Designing a minibinder for a gp53-like domain

The target is a gp53-like domain-containing protein from Parasutterella excrementihominis, possibly just one domain of it: MWLFITRDNSTGFTVQWGELGYPNNASTDVHFPRSFSNTSYQVDVSFRKGSYANNTGCVLVWERFSNSVVRISGGAQSSFTGCSYIAVGFS

The starting design is a 76-residue minibinder: SEVEAEAAGASEGDMEELMRMLVKAAKRFMESSDPAQKQKVKNFLSKLIHHPKFKHLKDVFKEAAKDDPDLQEVAN

Modelled complex:
């Protein structure tokens, strides 16, 4: 679920930021509210809120699926409840 | 130049986390950008942290960018 979007209308540079449930041994497709012009956008993912009782084996990875979708995947970890993403690029 | 912004219920703590993530993502984006694109990103970041709605996050930006000379000049 997106929480913040900003765009520089003079250049098209766009920042989209949001959160999702931790993809526990799974993948989640995040649909951006605004499609980027191409797939050259950059993404970062992070644990946003939750218990830090055990970080061993925690993995968050991402891959570009299209100009409007990034796939975010997590390892098996039942202690985590959420994560956040940011995507930046031109639109 | 116009910067449009929309927030869907983000708290102030969310905005600080956003700023930290933005610095990291923008830095990675600029590593694969040509000089003209890099300057466009830096100009955007400057517009953002000097914008009345976001200028209170300037210290968060500075701390996140402290080891990056390109981004340090943005905070001026």
């Amino acid at each position: 679920m997106w929480l913040f979007i900003t765009r520089d209308n003079s250049t098209g540079f766009t920042v989209q930021w949001g959160e999702l449930g931790y993809p526990n041994n799974a993948s989640t497709d995040v649909h951006f509210p605004r499609s980027f012009s191409n797939t050259s956008y950059q993404v970062d993912v992070s644990f946003r809120k939750g218990s830090y009782a055990n970080n061993t084996g925690c993995v968050l990875v991402w891959e570009r699926f299209s100009n409007s979708v990034v796939r975010i995947s997590g390892g098996a970890q039942s202690s985590f409840t959420g994560c956040s993403y940011i995507a930046v690029g031109f639109s | 130049s116009e910067v449009e912004a929309e927030a869907a219920g983000a708290s102030e703590g969310d905005m600080e986390e956003l700023m930290r993530m933005l610095v990291k993502a923008a830095k990675r984006f600029m590593e694969s950008s040509d000089p003209a694109q890099k300057q466009k990103v830096k100009n955007f970041l400057s517009k953002l942290i000097h914008h009345p709605k976001f200028k209170h996050l300037k210290d968060v930006f500075k701390e996140a960018a402290k080891d990056d000379p390109d981004l340090q000049e943005v905070a001026n």

The site is mostly beta sheet. A short strand near the binder's N-terminus pairs with the target's edge, from Trp2 to Arg7. Two binder helices cover a hydrophobic face that includes the target's Phe4, Phe13, Val15, Trp17, Ile86, Val88 and Phe90, bordered by the polar Asp8, Gln42 and Asp44. Every structure and binding effect here, however plausible, is computed rather than measured.

What happens when binder arginine 28, in the first helix, changes to lysine? The replacement is predicted to be harmless, with no gain, so the starting design remains the current lead. Lysine still rests against target Gln42 and hydrogen-bonds to the Val43 backbone. It loses arginine's other hydrogen bond, to Gln42, and the salt bridge to Asp44, so those seem dispensable.

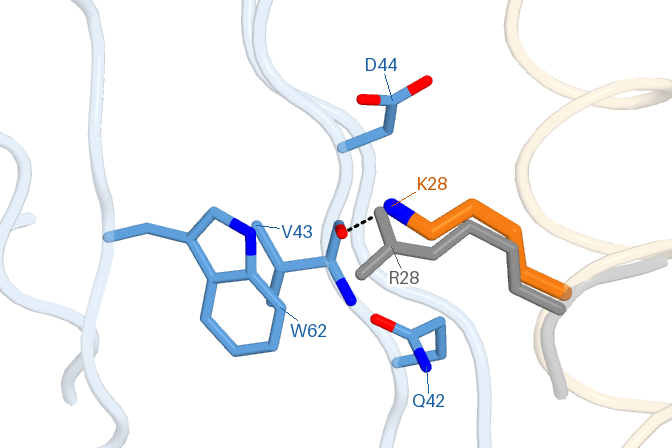
Binder arginine 28 to lysine beside target Gln42, Val43 and Asp44, with the old side chain gray, the new one orange and target residues blue. Only one of the repeated predictions is pictured each time, with dashes for its possible hydrogen bonds; the description keeps to bonds found in a majority of the models.

How does a candidate fare with alanine 5 to serine, alanine 7 to valine, phenylalanine 29 to glutamate and lysine 47 to isoleucine? It is a far poorer predicted binder and cannot be placed reliably on the target. In the current lead, Phe29 lies among target Phe13, Val88 and Phe90, where burying a charge would probably be costly. Lys47's salt bridge to target Asp8 is also impossible for isoleucine, so the blame cannot be assigned.

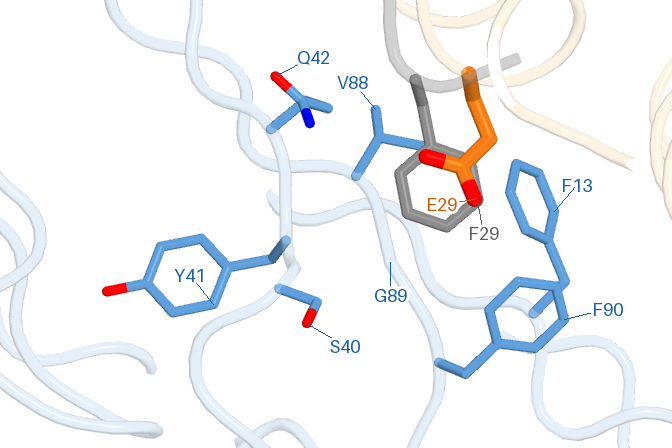
Binder phenylalanine 29 to glutamate, with target Phe13, Gln42, Val88 and Phe90.

What about glutamate 6 to arginine, aspartate 14 to tyrosine, lysine 40 to tyrosine and phenylalanine 44 to valine? This combination is expected to hurt badly. The binder's strand loses backbone hydrogen bonds at positions 2, 4 and 6, and Tyr14 trades target Trp17 for Arg48. In the second helix, Tyr40 keeps lysine's neighbors, but the small Val44 no longer reaches target Thr6 or Val15. Weaker strand pairing and thinner packing could both contribute.

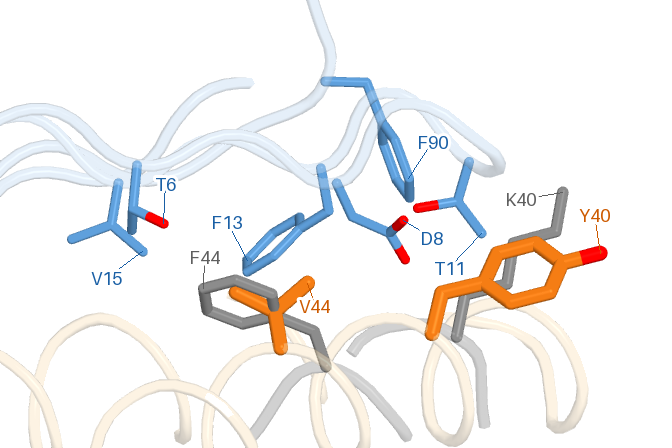
Binder phenylalanine 44 to valine and lysine 40 to tyrosine, with target Thr6, Asp8, Thr11, Phe13, Val15 and Phe90.

Does arginine 28 to phenylalanine make a difference? The candidate is about level with the current lead by the score, and is not kept. The ring leans on target Gln42 but makes none of arginine's polar bonds, which suggests that even the bond to the Val43 backbone is optional.

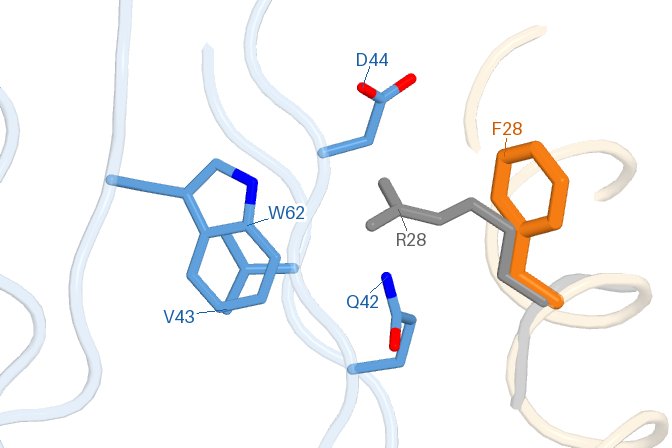
Binder arginine 28 to phenylalanine, with target Gln42, Val43 and Asp44.

What comes of alanine 5 to valine, alanine 8 to arginine, lysine 40 to arginine and phenylalanine 44 to leucine? Together they are predicted to be very harmful. Val5 and Arg40 keep the old contacts, while Arg8 holds its backbone bond to target Leu3 but stops nestling against that residue. Leu44, like valine before it, falls short of target Thr6 and Val15. That patch may need a broad aromatic ring, though neither candidate isolates position 44.

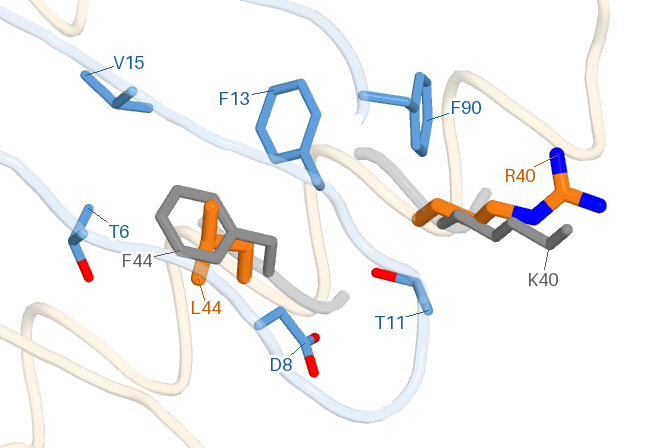
Binder phenylalanine 44 to leucine and lysine 40 to arginine, with target Thr6, Asp8, Thr11, Phe13, Val15 and Phe90.

How do glutamate 4 to tyrosine, methionine 21 to tyrosine, lysine 24 to leucine and alanine 25 to glycine work together? The candidate is far inferior by the score. Tyr4 preserves the strand pairing but lets go of target Asn9. Along the first helix, Tyr21 misses methionine's contacts with target Val45 and Tyr85, Leu24 cannot form the salt bridge to Asp44, and Gly25 only grazes Val88. Glycine may also loosen the helix itself.

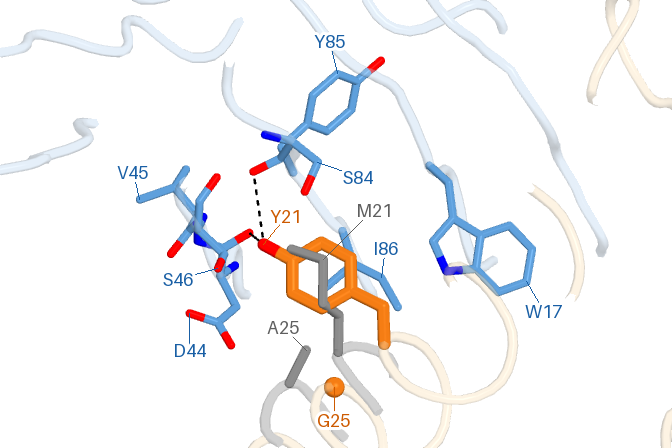
Binder methionine 21 to tyrosine and alanine 25 to glycine, with target Trp17, Val45, Ser46, Tyr85 and Ile86.

What does alanine 8 to lysine do on its own? It is predicted to be helpful, and this candidate becomes the current lead. Sitting just past the binder's strand, lysine keeps alanine's contacts with target Trp2 and Leu3, reaches Met1 and adds a hydrogen bond to the Trp2 backbone. The long side chain plausibly secures this end of the pairing. Length alone may not suffice, since the earlier arginine made neither addition, albeit alongside other replacements.

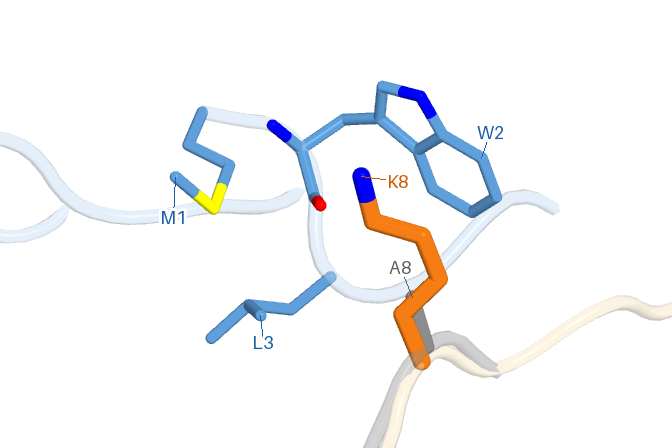
Binder alanine 8 to lysine, with target Met1, Trp2 and Leu3.

Where do valine 3 to arginine, methionine 21 to leucine, alanine 25 to leucine and glutamine 37 to histidine take the design? They give a much poorer predicted binder. Arg3 only skims the target, and His37 sits on target Phe90 as glutamine did. Of methionine's broad footprint, Leu21 retains just target Ile86. Leu25 gains contacts with target Val43, Asp44 and Ile86, but its bulk may hold the helix away from the sheet.

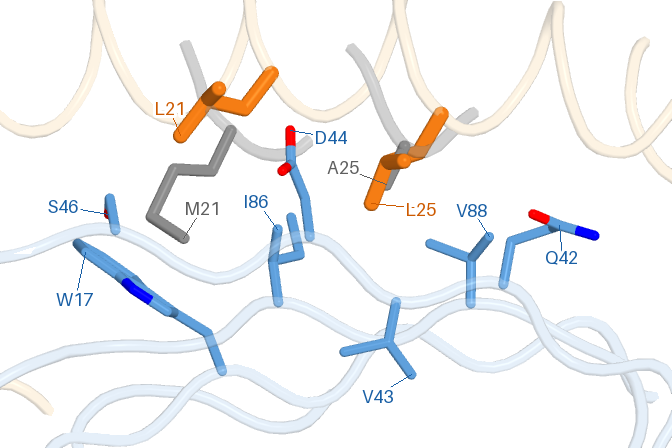
Binder methionine 21 to leucine and alanine 25 to leucine, with target Trp17, Val43, Asp44, Ile86 and Val88.

And alanine 5 to tryptophan, leucine 18 to phenylalanine, methionine 21 to glutamate and alanine 25 to phenylalanine? This set is expected to hurt considerably. Glu21 exchanges all of methionine's packing for a hydrogen bond to target Ser46. Phe18 adds target Val15 and Phe25 adds Gln42, but Trp5 loses Phe4, and binder Lys24 loses its salt bridge. Crowding and a charge beside a hydrophobic surface are both plausible causes.

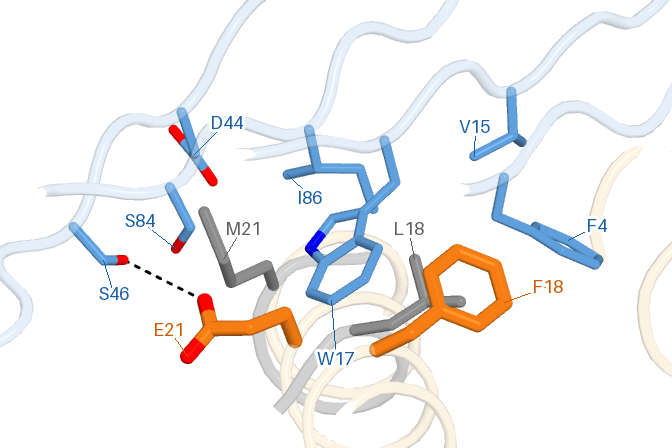
Binder methionine 21 to glutamate and leucine 18 to phenylalanine, with target Phe4, Val15, Trp17, Ser46 and Ile86.

What is the effect of glutamate 17 to leucine, in the first helix? It is predicted to be harmless but brings no advance, so glutamate stays. Glutamate only brushes target Ser46, and leucine remains loosely placed near Trp17, Ser46, Arg48 and Ser84. The position seems too peripheral for a hydrophobic side chain to bury much surface.

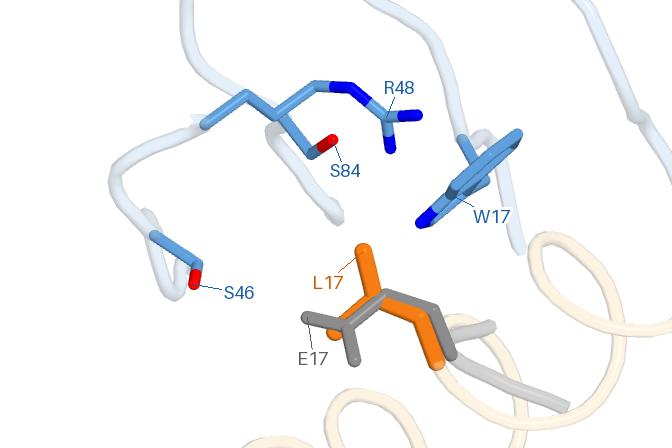
Binder glutamate 17 to leucine, with target Trp17, Ser46, Arg48 and Ser84.

What follows from methionine 15 to leucine, leucine 18 to histidine, methionine 21 to alanine and phenylalanine 54 to tyrosine? By the score, the result is greatly inferior. Tyr54 stays against target Phe4, but Leu15 and His18 both leave it, and Ala21 reaches only target Ile86. The likely problem is that the first helix covers much less of the hydrophobic face.

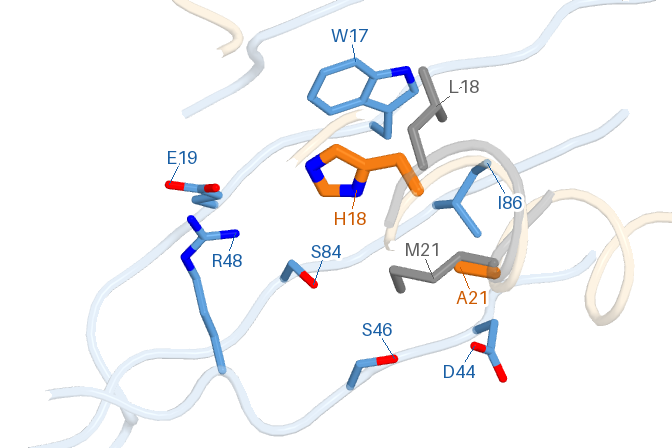
Binder methionine 21 to alanine and leucine 18 to histidine, with target Trp17, Ser46, Ser84 and Ile86.

Does alanine 7 to glutamate change anything? The replacement is predicted to be neutral and is not carried forward. Both side chains make only glancing contact with target Leu3 and Phe4, so the new charge can probably stay in water at the strand's edge.

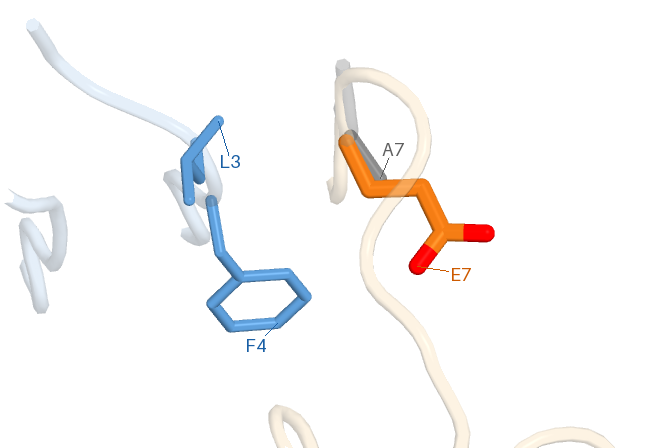
Binder alanine 7 to glutamate, with target Leu3 and Phe4.

How about valine 3 to asparagine, in the same strand? This one is expected to hurt. Neither residue engages the target much in these models, but binder Glu4 slips off target Asn9 and binder Lys47 loses its hydrogen bond to Ser10. Valine favors a strand conformation much more than asparagine does, so the cost may lie in backbone shape.

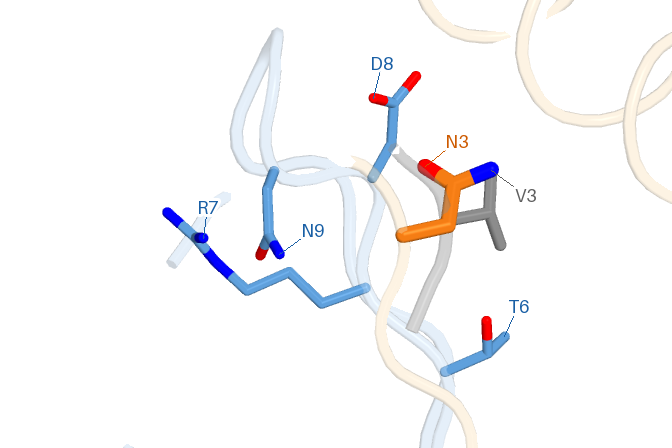
Binder valine 3 to asparagine, with target Thr6, Arg7, Asp8 and Asn9.

What do glutamate 4 to aspartate, alanine 7 to leucine, leucine 18 to methionine and lysine 24 to arginine do together? They make a better predicted binder, which takes over as the current lead. Asp4 keeps the strand pairing and hydrogen-bonds to target Asn9, which glutamate simply lay against in the previous lead. Leu7 settles onto target Phe4, although binder Ala5 and Met15 lose touch with it. Met18 adds target Ile86 to its contacts with Phe4 and Trp17, and Arg24 preserves the salt bridge to Asp44. A closer overall fit is a reasonable explanation, but no single replacement can take the credit.

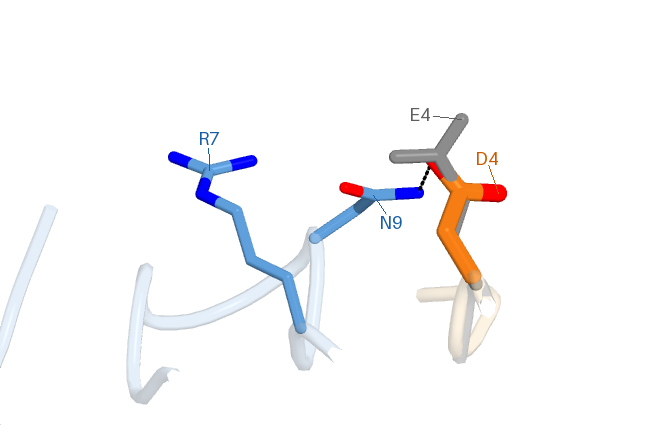
Binder glutamate 4 to aspartate, with target Arg7 and Asn9.

Does serine 1 to valine, at the binder's very tip, matter? It is predicted to be strongly harmful. Serine has no lasting target contact and valine merely grazes target Asp8. However, binder Glu2 loses its backbone bond to target Asn9, and Asp4 loses its bonds to Arg7 and Asn9. This end of the pairing appears to fray, though valine's own contacts do not show why.

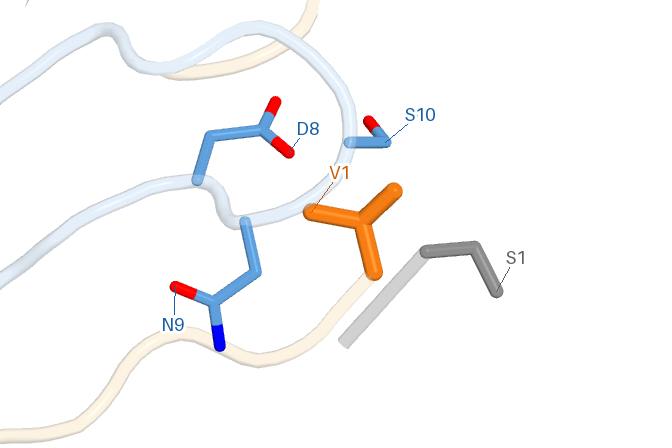
Binder serine 1 to valine, with target Asp8, Asn9 and Ser10.

What does methionine 21 to phenylalanine do by itself? The candidate is inferior by the score. The ring keeps target Ser46, Ser84 and Ile86 but misses Val45 and Tyr85, and binder Glu17 loses a hydrogen bond it now makes to Ser46. Methionine's slim, flexible chain seems to follow this surface best, consistent with the smaller footprints of tyrosine, leucine, glutamate and alanine here.

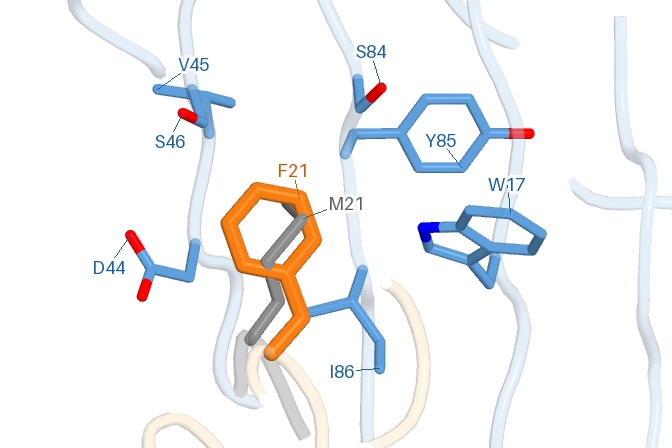
Binder methionine 21 to phenylalanine, with target Val45, Ser46, Ser84, Tyr85 and Ile86.

How does the design respond to lysine 8 to phenylalanine, methionine 18 to tyrosine, leucine 22 to tryptophan and phenylalanine 29 to glutamine? It becomes a far poorer predicted binder, with no trustworthy model of the complex. In the current lead, Met18 and Leu22 both meet target Ile86, where larger rings might clash. As with the earlier glutamate, a polar residue at position 29 probably suits target Phe13, Val88 and Phe90 poorly. These causes cannot be separated.

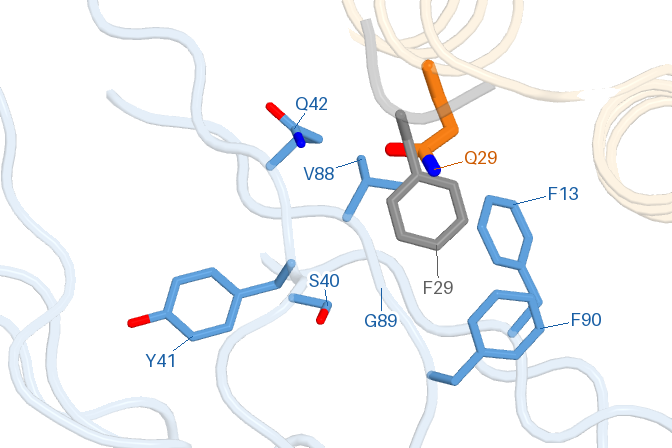
Binder phenylalanine 29 to glutamine, with target Phe13, Tyr41, Gln42, Val88 and Phe90.

What happens with arginine 28 to valine? It is predicted to be harmless, and the current lead stands. Valine gives up the hydrogen bonds to target Gln42 and Val43 but still touches Gln42, as lysine and phenylalanine did. That simple contact may be all this position needs.

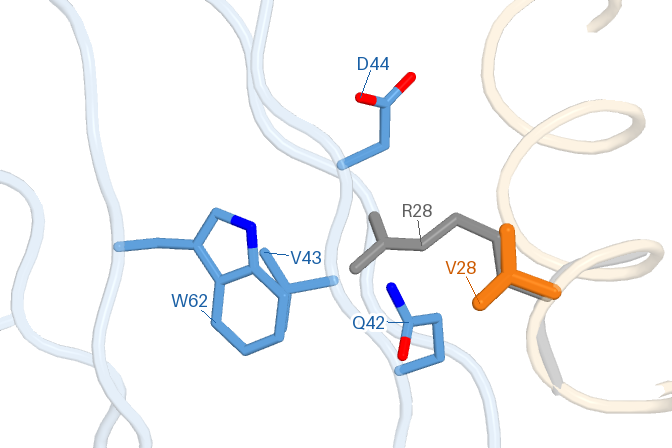
Binder arginine 28 to valine, with target Gln42, Val43 and Asp44.

The best design overall carries alanine 8 to lysine, glutamate 4 to aspartate, alanine 7 to leucine, leucine 18 to methionine and lysine 24 to arginine. It is a far better predicted binder than the start, with a confidently modelled interface: SEVDAELKGASEGDMEEMMRMLVRAAKRFMESSDPAQKQKVKNFLSKLIHHPKFKHLKDVFKEAAKDDPDLQEVAN

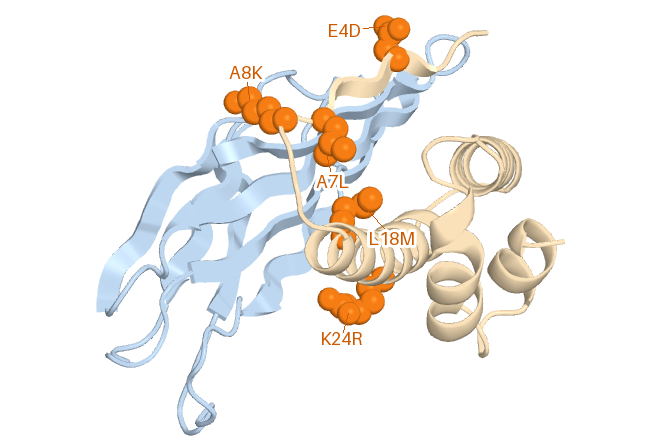
The final complex, with the target pale blue, the binder pale orange and side chains that differ from the start as orange spheres.

The predictions favor an intact strand pairing, with binder positions 2, 4, 6 and 8 bonded to the target's backbone from Leu3 to Asn9. They prefer serine at 1, strand-forming valine at 3 and lysine at 8, although lysine's extra contacts do not persist in the final model. Asp4, Leu7, Met18 and Arg24 are favored as a group.

On the sheet's face, the predictions favor flexible methionine at 21. With less direct evidence, they support moderate-sized hydrophobic residues at 18 and 22, small alanine at 25, aromatic rings at 29 and 44, and positive charges at 24 and 47 opposite target Asp44 and Asp8. Positions 17 and 28 tolerate the replacements tried. The changes to avoid are those that fray the strand, crowd the first helix, or put small or polar side chains where large hydrophobic ones cover the target.